Substitutions in a minibinder against bacterial 6-phosphogluconolactonase

The target is a bacterial 6-phosphogluconolactonase.

Target sequence: MNLKQIKWELFESQVSLDNAAAERVSVMAEASIKARGQFHLVLAGGSTPKNVYTLLKDISSDWHKWQIYFGDERCLDQNHQDRNSTMAFEVWLNHVDIPVQNIHVIPAELGPVEGAILYNKTLSQLGDFDLVLLGLGEDAHTASLFPGHSWNNNLDALAVFDAPKPPSLRISMSPKRLSRAKSVLFLVSGKEKQAAINQWKAGEPIPASTVTCENGVDVFCFDVT

Starting binder sequence: MLEELEKKAKKAFKELIKAFEDYLEALKNAKNKEEIKKAFRDFVQAFVEFIVALYEFEEELKK

In silico complex, binder last:
């Protein structure tokens, strides 16, 4: 049917963006739990998502109904400080009552190939996510999908060997899998992201432009236009 | 269906062989390192796809 356009929303401060994103997560969790008995949320790494998770620590929710996934992960040892999962546990997931079996950590410590195979098995058993959180890098990457790379249309999760920033080994959900969601929300903050935003608005083929959602994609922006 | 999953696995295997041949061709004849990296990425994803298809087939057999 008709694809919805990208909805850009500009915020006056980092704090207002972070609060709005946390509110969006909380509202969608309540609605999803009421409608379908569960809330399926995909997490991103980065400083803005970290701020949002820190705020989520303090909300009231039926945590036993939350299901947590990750859009990408660095292929580092379990609990390594630079893993996205480690950050999410430290600031949020260790402090709320989401059952451990509802938190689907990417087995990235096994390396990109074995980890991607196992994560594909986890993801293939699932329907659409309720909300996918994503960022936008200075180089216009999203998750661990990099401009100029290609992806396999038949996979939910991809092995990444040549990320241009350390660590080079990662696992990423594919654009098609990230797009299997009711809502997608990008969190984009800082003047260093402006070049990537300009590429996106100009219609250049960056990974972010390949992530779609039937109800449209929302982009929360601070310190970019 | 078991028969559909077997067909999917066989197709994934044929695509893996093609991706491997493309990688060998890139190693011999590519104009730059980026072409080789792309062929390698395609080969690796084809391998992952094949293994995933085999696991799906194996799981259906257990039913």
């Amino acid at each position: 049917m008709n694809l919805k356009q990208i909805k850009w929303e500009l915020f006056e401060s980092q704090v207002s963006l972070d609060n709005a994103a946390a509110e969006r997560v909380s509202v969608m969790a309540e609605a999803s739990i009421k409608a379908r008995g569960q809330f399926h949320l995909v997490l991103a790494g980065g400083s803005t998502p970290k701020n949002v998770y820190t705020l989520l620590k303090d909300i009231s929710s039926d945590w036993h109904k939350w299901q947590i996934y990750f859009g990408d992960e660095r292929c580092l040892d379990q609990n390594h400080q630079d893993r996205n999962s480690t950050m999410a546990f430290e600031v949020w997931l260790n402090h709320v009552d989401i059952p451990v079996q509802n938190i689907h950590v990417i087995p990235a410590e096994l390396g990109p190939v074995e980890g991607a195979i196992l994560y594909n098995k986890t993801l293939s058993q699932l329907g659409d996510f309720d909300l996918v959180l994503l960022g936008l890098g200075e180089d216009a990457h999203t998750a661990s999908l990099f401009p100029g790379h290609s992806w396999n249309n038949n996979l939910d999760a991809l092995a990444v060997f040549d990320a241009p920033k350390p660590p080079s080994l990662r696992i990423s959900m594919s654009p098609k899998r990230l797009s299997r969601a009711k809502s997608v929300l990008f969190l984009v903050s800082g003047k260093e992201k402006q070049a990537a935003i300009n590429q996106w608005k100009a219609g250049e083929p960056i990974p972010a432009s390949t992530v779609t959602c039937e109800n449209g994609v929302d982009v929360f922006c601070f310190d970019v236009t | 269906m078991l028969e559909e999953l077997e067909k999917k696995a066989k197709k994934a295997f044929k695509e893996l062989i093609k991706a491997f041949e493309d990688y060998l061709e890139a190693l011999k004849n590519a104009k730059n390192k980026e072409e080789i990296k792309k062929a390698f990425r395609d080969f690796v994803q084809a391998f992952v796809e094949f293994i995933v298809a085999l696991y799906e087939f194996e799981e259906e057999l257990k039913k």

All structures and binding effects described here are computed, and none is measured.

Step 1. The starting binder is the initial template, the best design so far, on which each substitution is made and against which it is judged. F57L replaces a phenylalanine in the binder's second helix that has no steady contact with the target. The predicted affinity conferred by F57L about equals that of the template. The leucine also stays clear of the target, which probably explains the indifference. F57 is retained.

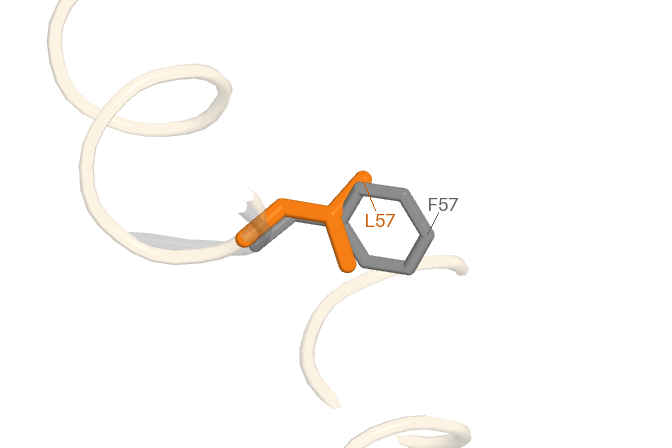
Binder substitution F57L, with no target residue near enough to draw; close-ups show the old side chain in gray, the new one in orange and target residues in blue. Dashes in these pictures mark polar contacts in a single prediction; the text follows the consensus of the predictions, so the two can differ.

Step 2. I51M changes a second-helix isoleucine that rests against target I117. The variant is predicted to associate with the target more readily than the template does. The methionine meets the same partner, so no new contact explains the gain. Its longer, unbranched side chain may adapt better to the hydrophobic surface of I117. I51M enters the template.

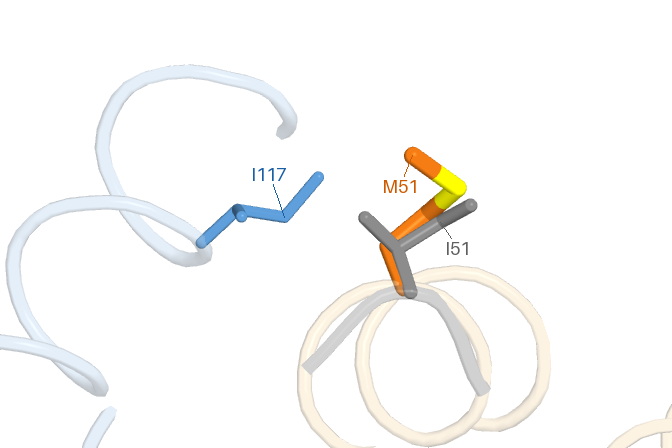
Binder substitution I51M beside target I117.

Step 3. E49R reverses the charge of a glutamate that hydrogen-bonds to target N152 and N154 and lies against N154 and L155. Predicted affinity for the variant goes down. The arginine keeps only the L155 contact, and binder Q45 loses its packing on target N152. A long, positively charged side chain appears to fit poorly against this asparagine-rich loop. E49 stays.

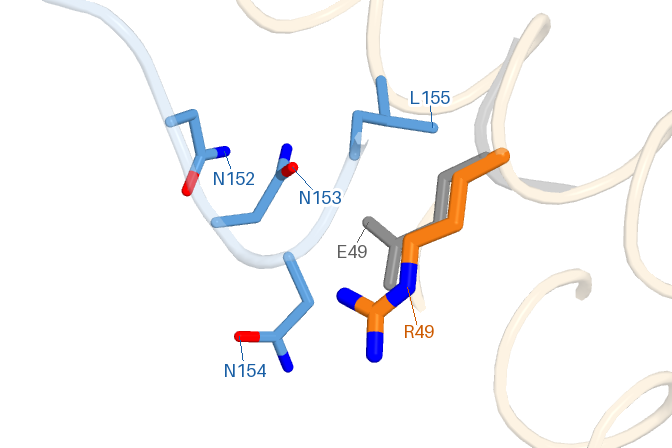
Binder substitution E49R with target N152, N153, N154 and L155.

Step 4. Y55I replaces a second-helix tyrosine that, in the current template, leans on target K121. Due to Y55I, the modelled interaction is reinforced. The isoleucine only grazes target I117, while binder E59 forms a new salt bridge with K121. Removing the bulky ring may let this end of the binder settle more comfortably against the target helix, although the share due to the salt bridge is uncertain. Y55I is carried forward.

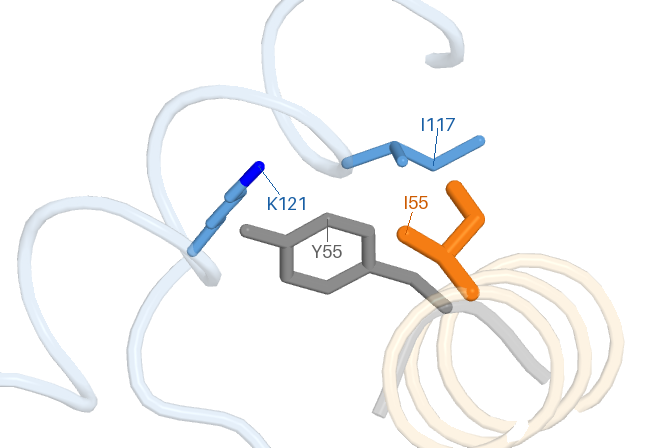
Binder substitution Y55I with target I117 and K121.

Step 5. R41H replaces a second-helix arginine that packs against target H149 and D162 and forms a salt bridge with D162. The variant is predicted to be strongly affinity-lowering. The histidine hydrogen-bonds to the backbone of target S150 and A159, and binder D42 gains a hydrogen bond to S150, but the salt bridge is gone. Histidine is shorter and mostly uncharged, and the new bonds seem a poor exchange for the charge pairing. R41 is kept.

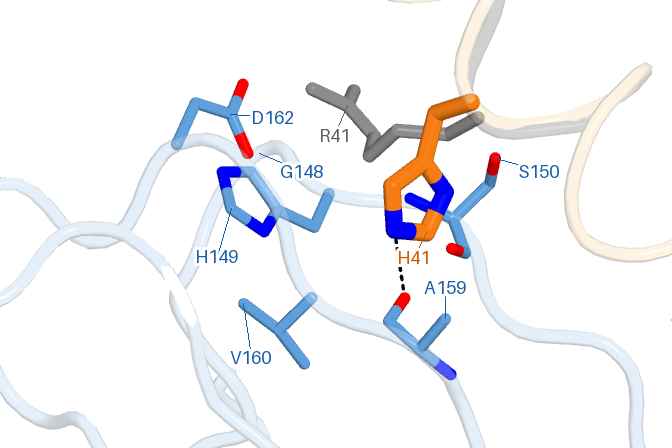
Binder substitution R41H with target G148, H149, S150, A159, V160 and D162.

Step 6. I55L exchanges the isoleucine that grazes target I117 for its isomer. The computed affinity conferred by I55L roughly matches that of the template. The leucine makes equally light contact with I117, suggesting that the earlier gain here owes more to removing tyrosine than to the exact shape of isoleucine. The template keeps I55.

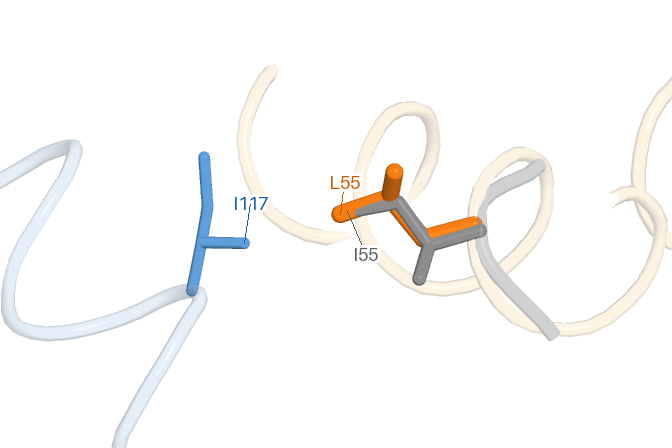
Binder substitution I55L beside target I117.

Step 7. E49L+E59N removes two negative charges from the second helix. E49 hydrogen-bonds to target N152 and N154 and packs on N154 and L155, while E59 pairs with target K121. The variant is predicted to associate about as readily as the template. L49 preserves the packing without the hydrogen bonds, and N59 only brushes K121. Neither polar interaction appears essential, though opposing effects of the two substitutions could cancel. Neither is adopted.

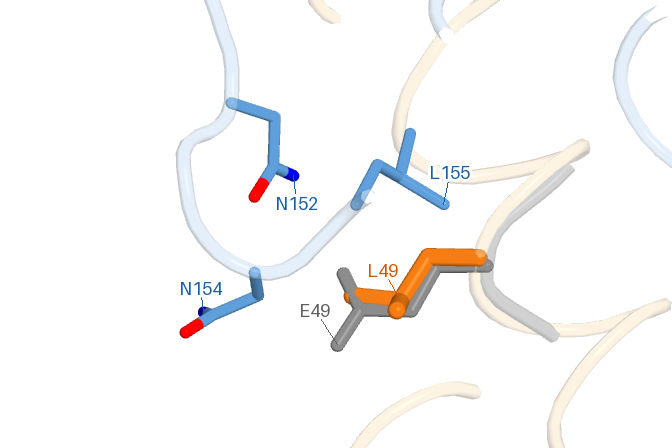
The E49L substitution of the paired variant, with target N152, N154 and L155.

Step 8. V44N places a polar amide where a second-helix valine contacts target F161. Predicted affinity for the V44N variant falls. The asparagine still touches F161, but the hydrogen bond from binder Q45 moves from the backbone of target A159 to that of N152. Shielding an amide from water beside an aromatic ring is probably costly, and the displaced bond may add to the loss. V44 remains.

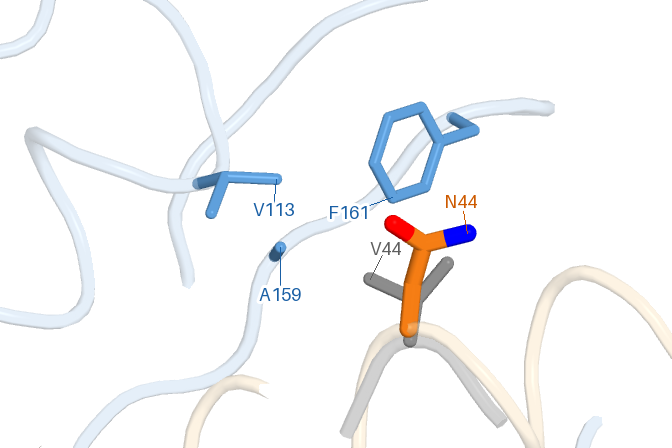
Binder substitution V44N with target V113, A159 and F161.

Step 9. R41Y puts an aromatic ring in place of the arginine that lies against target H149 and pairs with D162. Due to R41Y, the modelled interaction is severely undermined. The tyrosine only skims target H149, S150, W151, L158 and A159, and binder D42 again bonds to S150. Both replacements at position 41 lose the salt bridge and fare much worse, which points to a need for a long, positively charged side chain. The arginine stays.

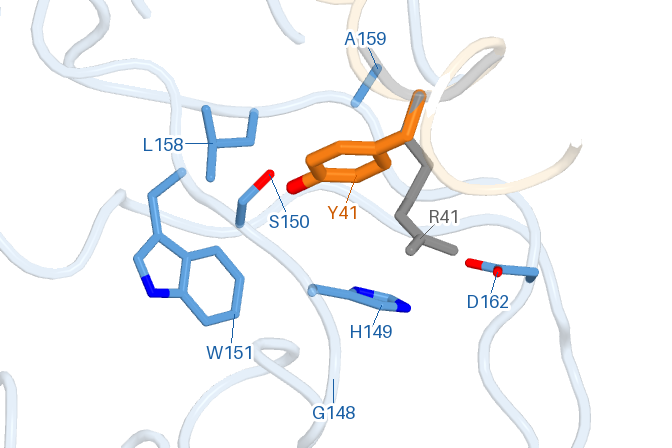
Binder substitution R41Y with target G148, H149, S150, W151, L158, A159 and D162.

Step 10. F47S+M51I shrinks the phenylalanine that packs on target V113 and returns the methionine on target I117 to isoleucine. The pair is predicted to be sharply affinity-lowering. S47 has no steady target contact, I51 still meets I117, and binder V48 loses contact with target A116. Step 2 suggests that the reversion accounts for part of the decline. Uncovering hydrophobic V113 plausibly adds to it, but F47S is not tested alone. The template is unchanged.

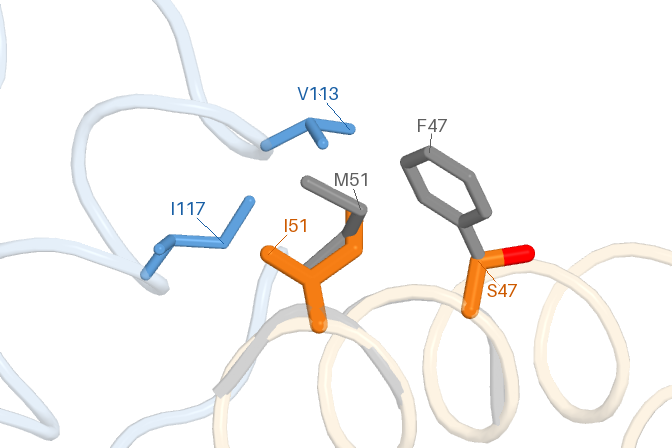
Binder substitutions F47S+M51I with target V113 and I117.

Step 11. V48N alters a second-helix valine seated among target A116, I117 and L155. The predicted affinity conferred by V48N trails that of the template by a wide margin. The variant has no reliably modelled binding position, so its contacts cannot be described. The valine's partners are all nonpolar, and an amide buried among them would probably give up its bonds to water with little in return. V48 is retained.

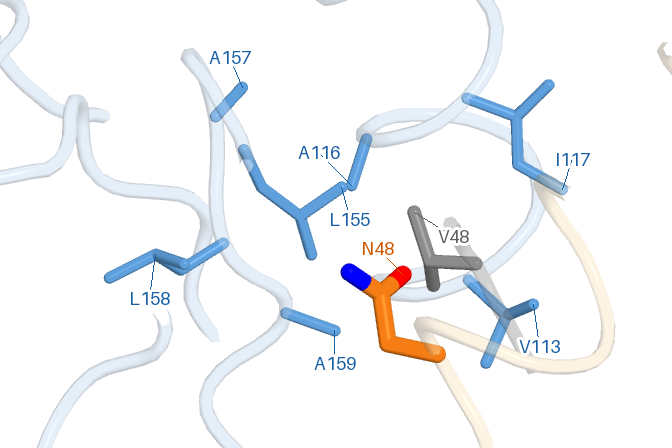
Binder substitution V48N with target V113, A116, I117, L155, A157, L158 and A159.

Step 12. K38L replaces a second-helix lysine that only lightly touches target S150. The variant is predicted to associate less readily than the template. The leucine touches S150 just as lightly, and binder R41 gains a hydrogen bond to target H149. These contacts do not explain the decline; a charged side chain may simply suit this peripheral site better than a hydrophobic one. K38 stays.

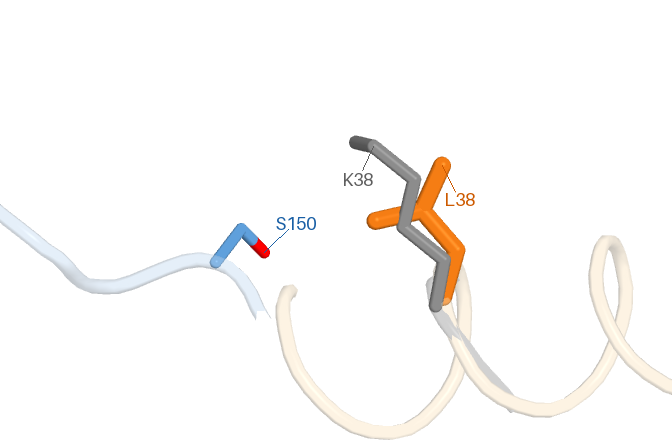
Binder substitution K38L beside target S150.

Step 13. F40Y adds a hydroxyl group to the second-helix ring that lies against target F161. Predicted affinity for the variant stays about the same. The tyrosine maintains the F161 contact, so the aromatic ring common to both residues probably does the work. The template keeps F40.

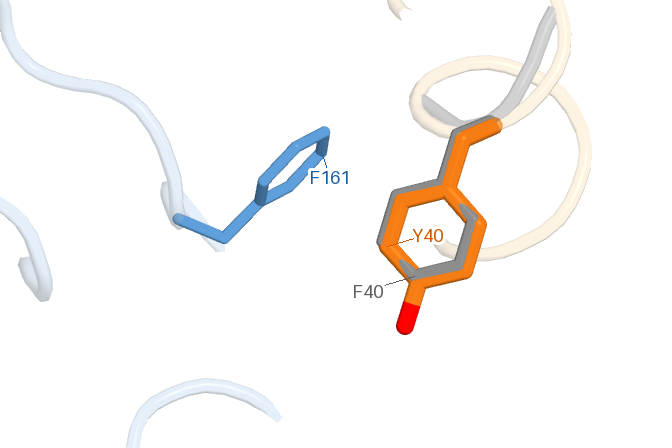
Binder substitution F40Y beside target F161.

Step 14. E49Y replaces the glutamate that bonds to target N152 and N154 and rests on N154 and L155. With E49Y, the modelled interaction is essentially undisturbed. The tyrosine packs on N154 and L155 without those hydrogen bonds, and binder D42 gains a bond to target S150. Glutamate, leucine and tyrosine all cover N154 and L155, whereas arginine loses N154, so this packing may matter more than the hydrogen bonds. E49 is kept.

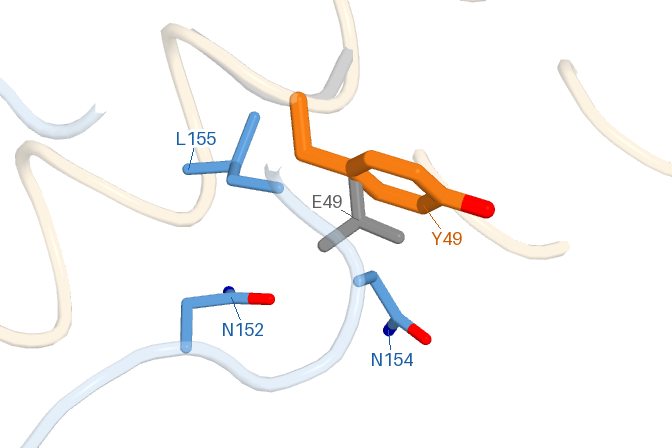
Binder substitution E49Y with target N152, N154 and L155.

Step 15. L5K+Q45N changes both helices. L5, in the first, has no steady target contact; Q45, in the second, packs on target N152 and L158 and hydrogen-bonds to the backbone of A159. The variant is predicted to be affinity-enhancing. K5 stays off the target, while N45 keeps the backbone bond and now packs on L155, L158 and A159. Binder R41 gains a hydrogen bond to target H149, and binder V44 loses contact with F161. The shorter amide may sit more snugly against the target strand, but the two substitutions are not tested separately, so neither can be credited alone. Both enter the template.

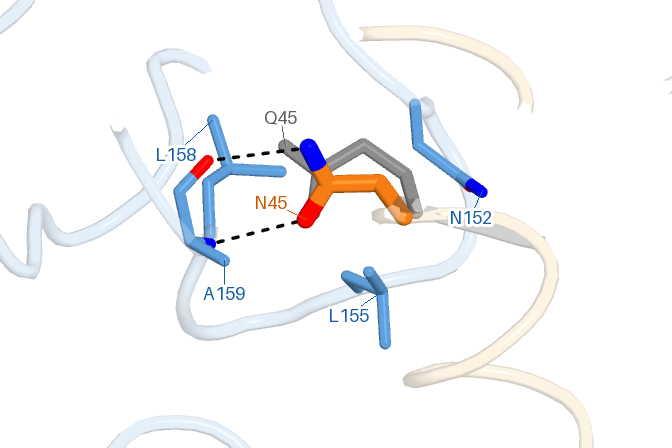
The Q45N substitution of the paired variant, with target N152, L155, L158 and A159.

Step 16. E56D shortens a second-helix glutamate that just reaches target S124. The computed affinity conferred by E56D is level with that of the template. The aspartate forms a salt bridge with target K121, which may add little because that lysine already pairs with binder E59 in the template. E56 remains.

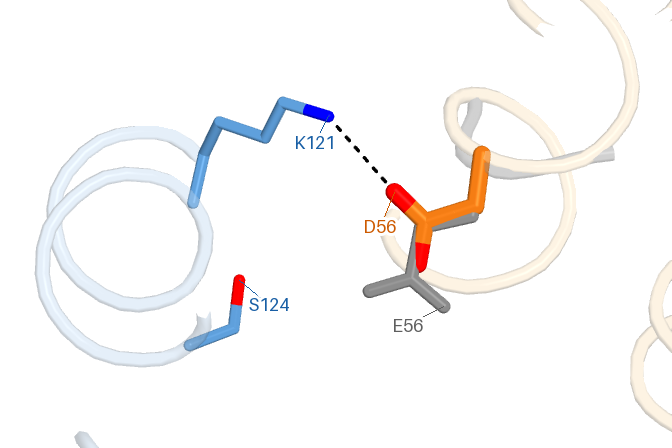
Binder substitution E56D with target K121 and S124.

Step 17. E15R reverses the charge of a first-helix residue in glancing contact with target N154. The variant is predicted to associate about as readily as the template. The arginine's contact with N154 is similarly faint, and binder V44 regains contact with target F161 without evident benefit. Position 15 seems too peripheral for its charge to matter. E15R is not adopted.

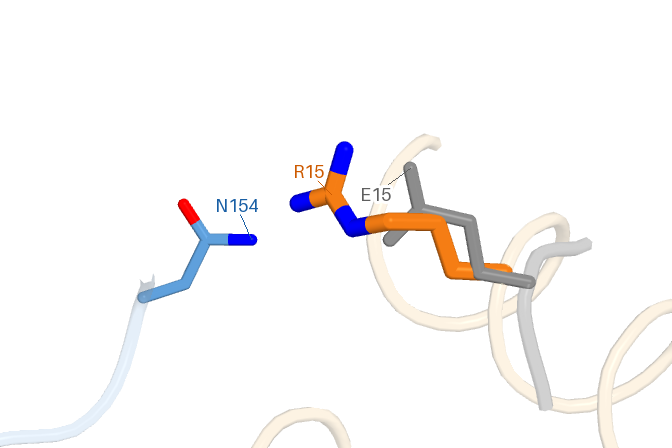
Binder substitution E15R beside target N154.

Step 18. F13L replaces a first-helix phenylalanine that has no steady contact with the target. Predicted affinity for the variant is about unchanged. The leucine is likewise away from the interface and presumably preserves enough hydrophobic character to support the binder's fold. F13 is retained.

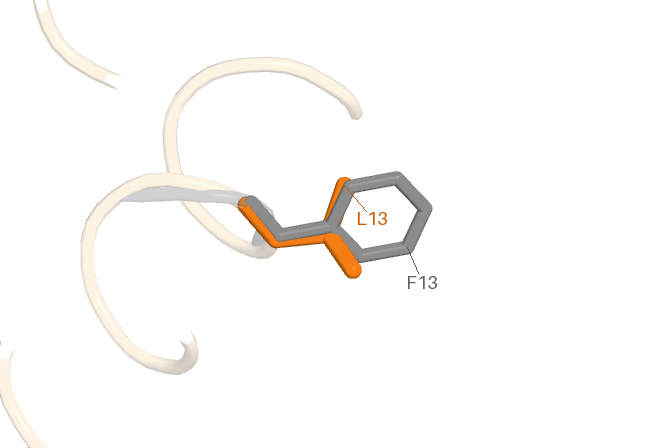
Binder substitution F13L, with no target residue near enough to draw.

The best design overall is the template from step 15, which carries L5K+Q45N+I51M+Y55I. Its predicted affinity far exceeds that of the starting binder, and its interface is modelled with confidence.

Final binder sequence: MLEEKEKKAKKAFKELIKAFEDYLEALKNAKNKEEIKKAFRDFVNAFVEFMVALIEFEEELKK

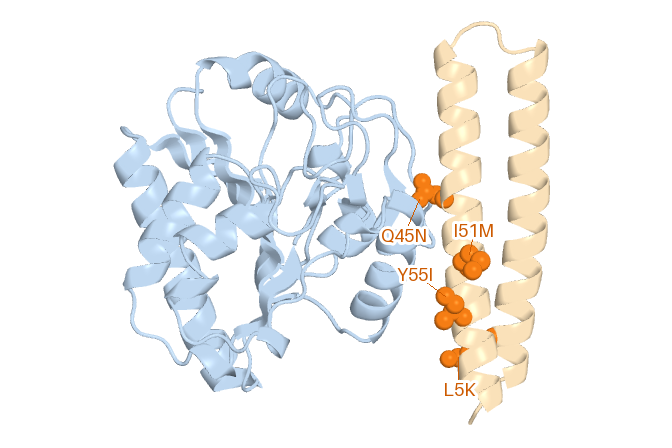
The whole final complex, with the target in pale blue, the binder in pale orange and side chains that differ from the start as orange spheres.

The predictions favor a binder whose second helix covers the target's hydrophobic patch at V113, A116, I117 and L155. Binder V48 sits at its center, with F47 on V113 and methionine preferred over isoleucine at position 51, on I117. Binder V52 also contacts target I117 and N120, but is never varied. Near target F161, the predictions favor nonpolar valine at binder position 44 and accept either phenylalanine or tyrosine at 40. At position 55, isoleucine or leucine is preferred to tyrosine.

The clearest polar preference is for binder R41, which pairs with target D162 and lies against H149. At position 45, the best design uses asparagine to bond to the backbone of target A159, although its benefit is seen only together with L5K. Position 49 accepts glutamate, tyrosine and probably leucine against target N154 and L155, while salt bridges to target K121 appear optional.

The predictions argue against asparagine at binder position 44 or 48, histidine or tyrosine at 41, arginine at 49, leucine at 38, and serine at 47 combined with isoleucine at 51. Across these steps, they favor close nonpolar packing and the preserved R41 salt bridge over additional polar contacts at the edge of the interface.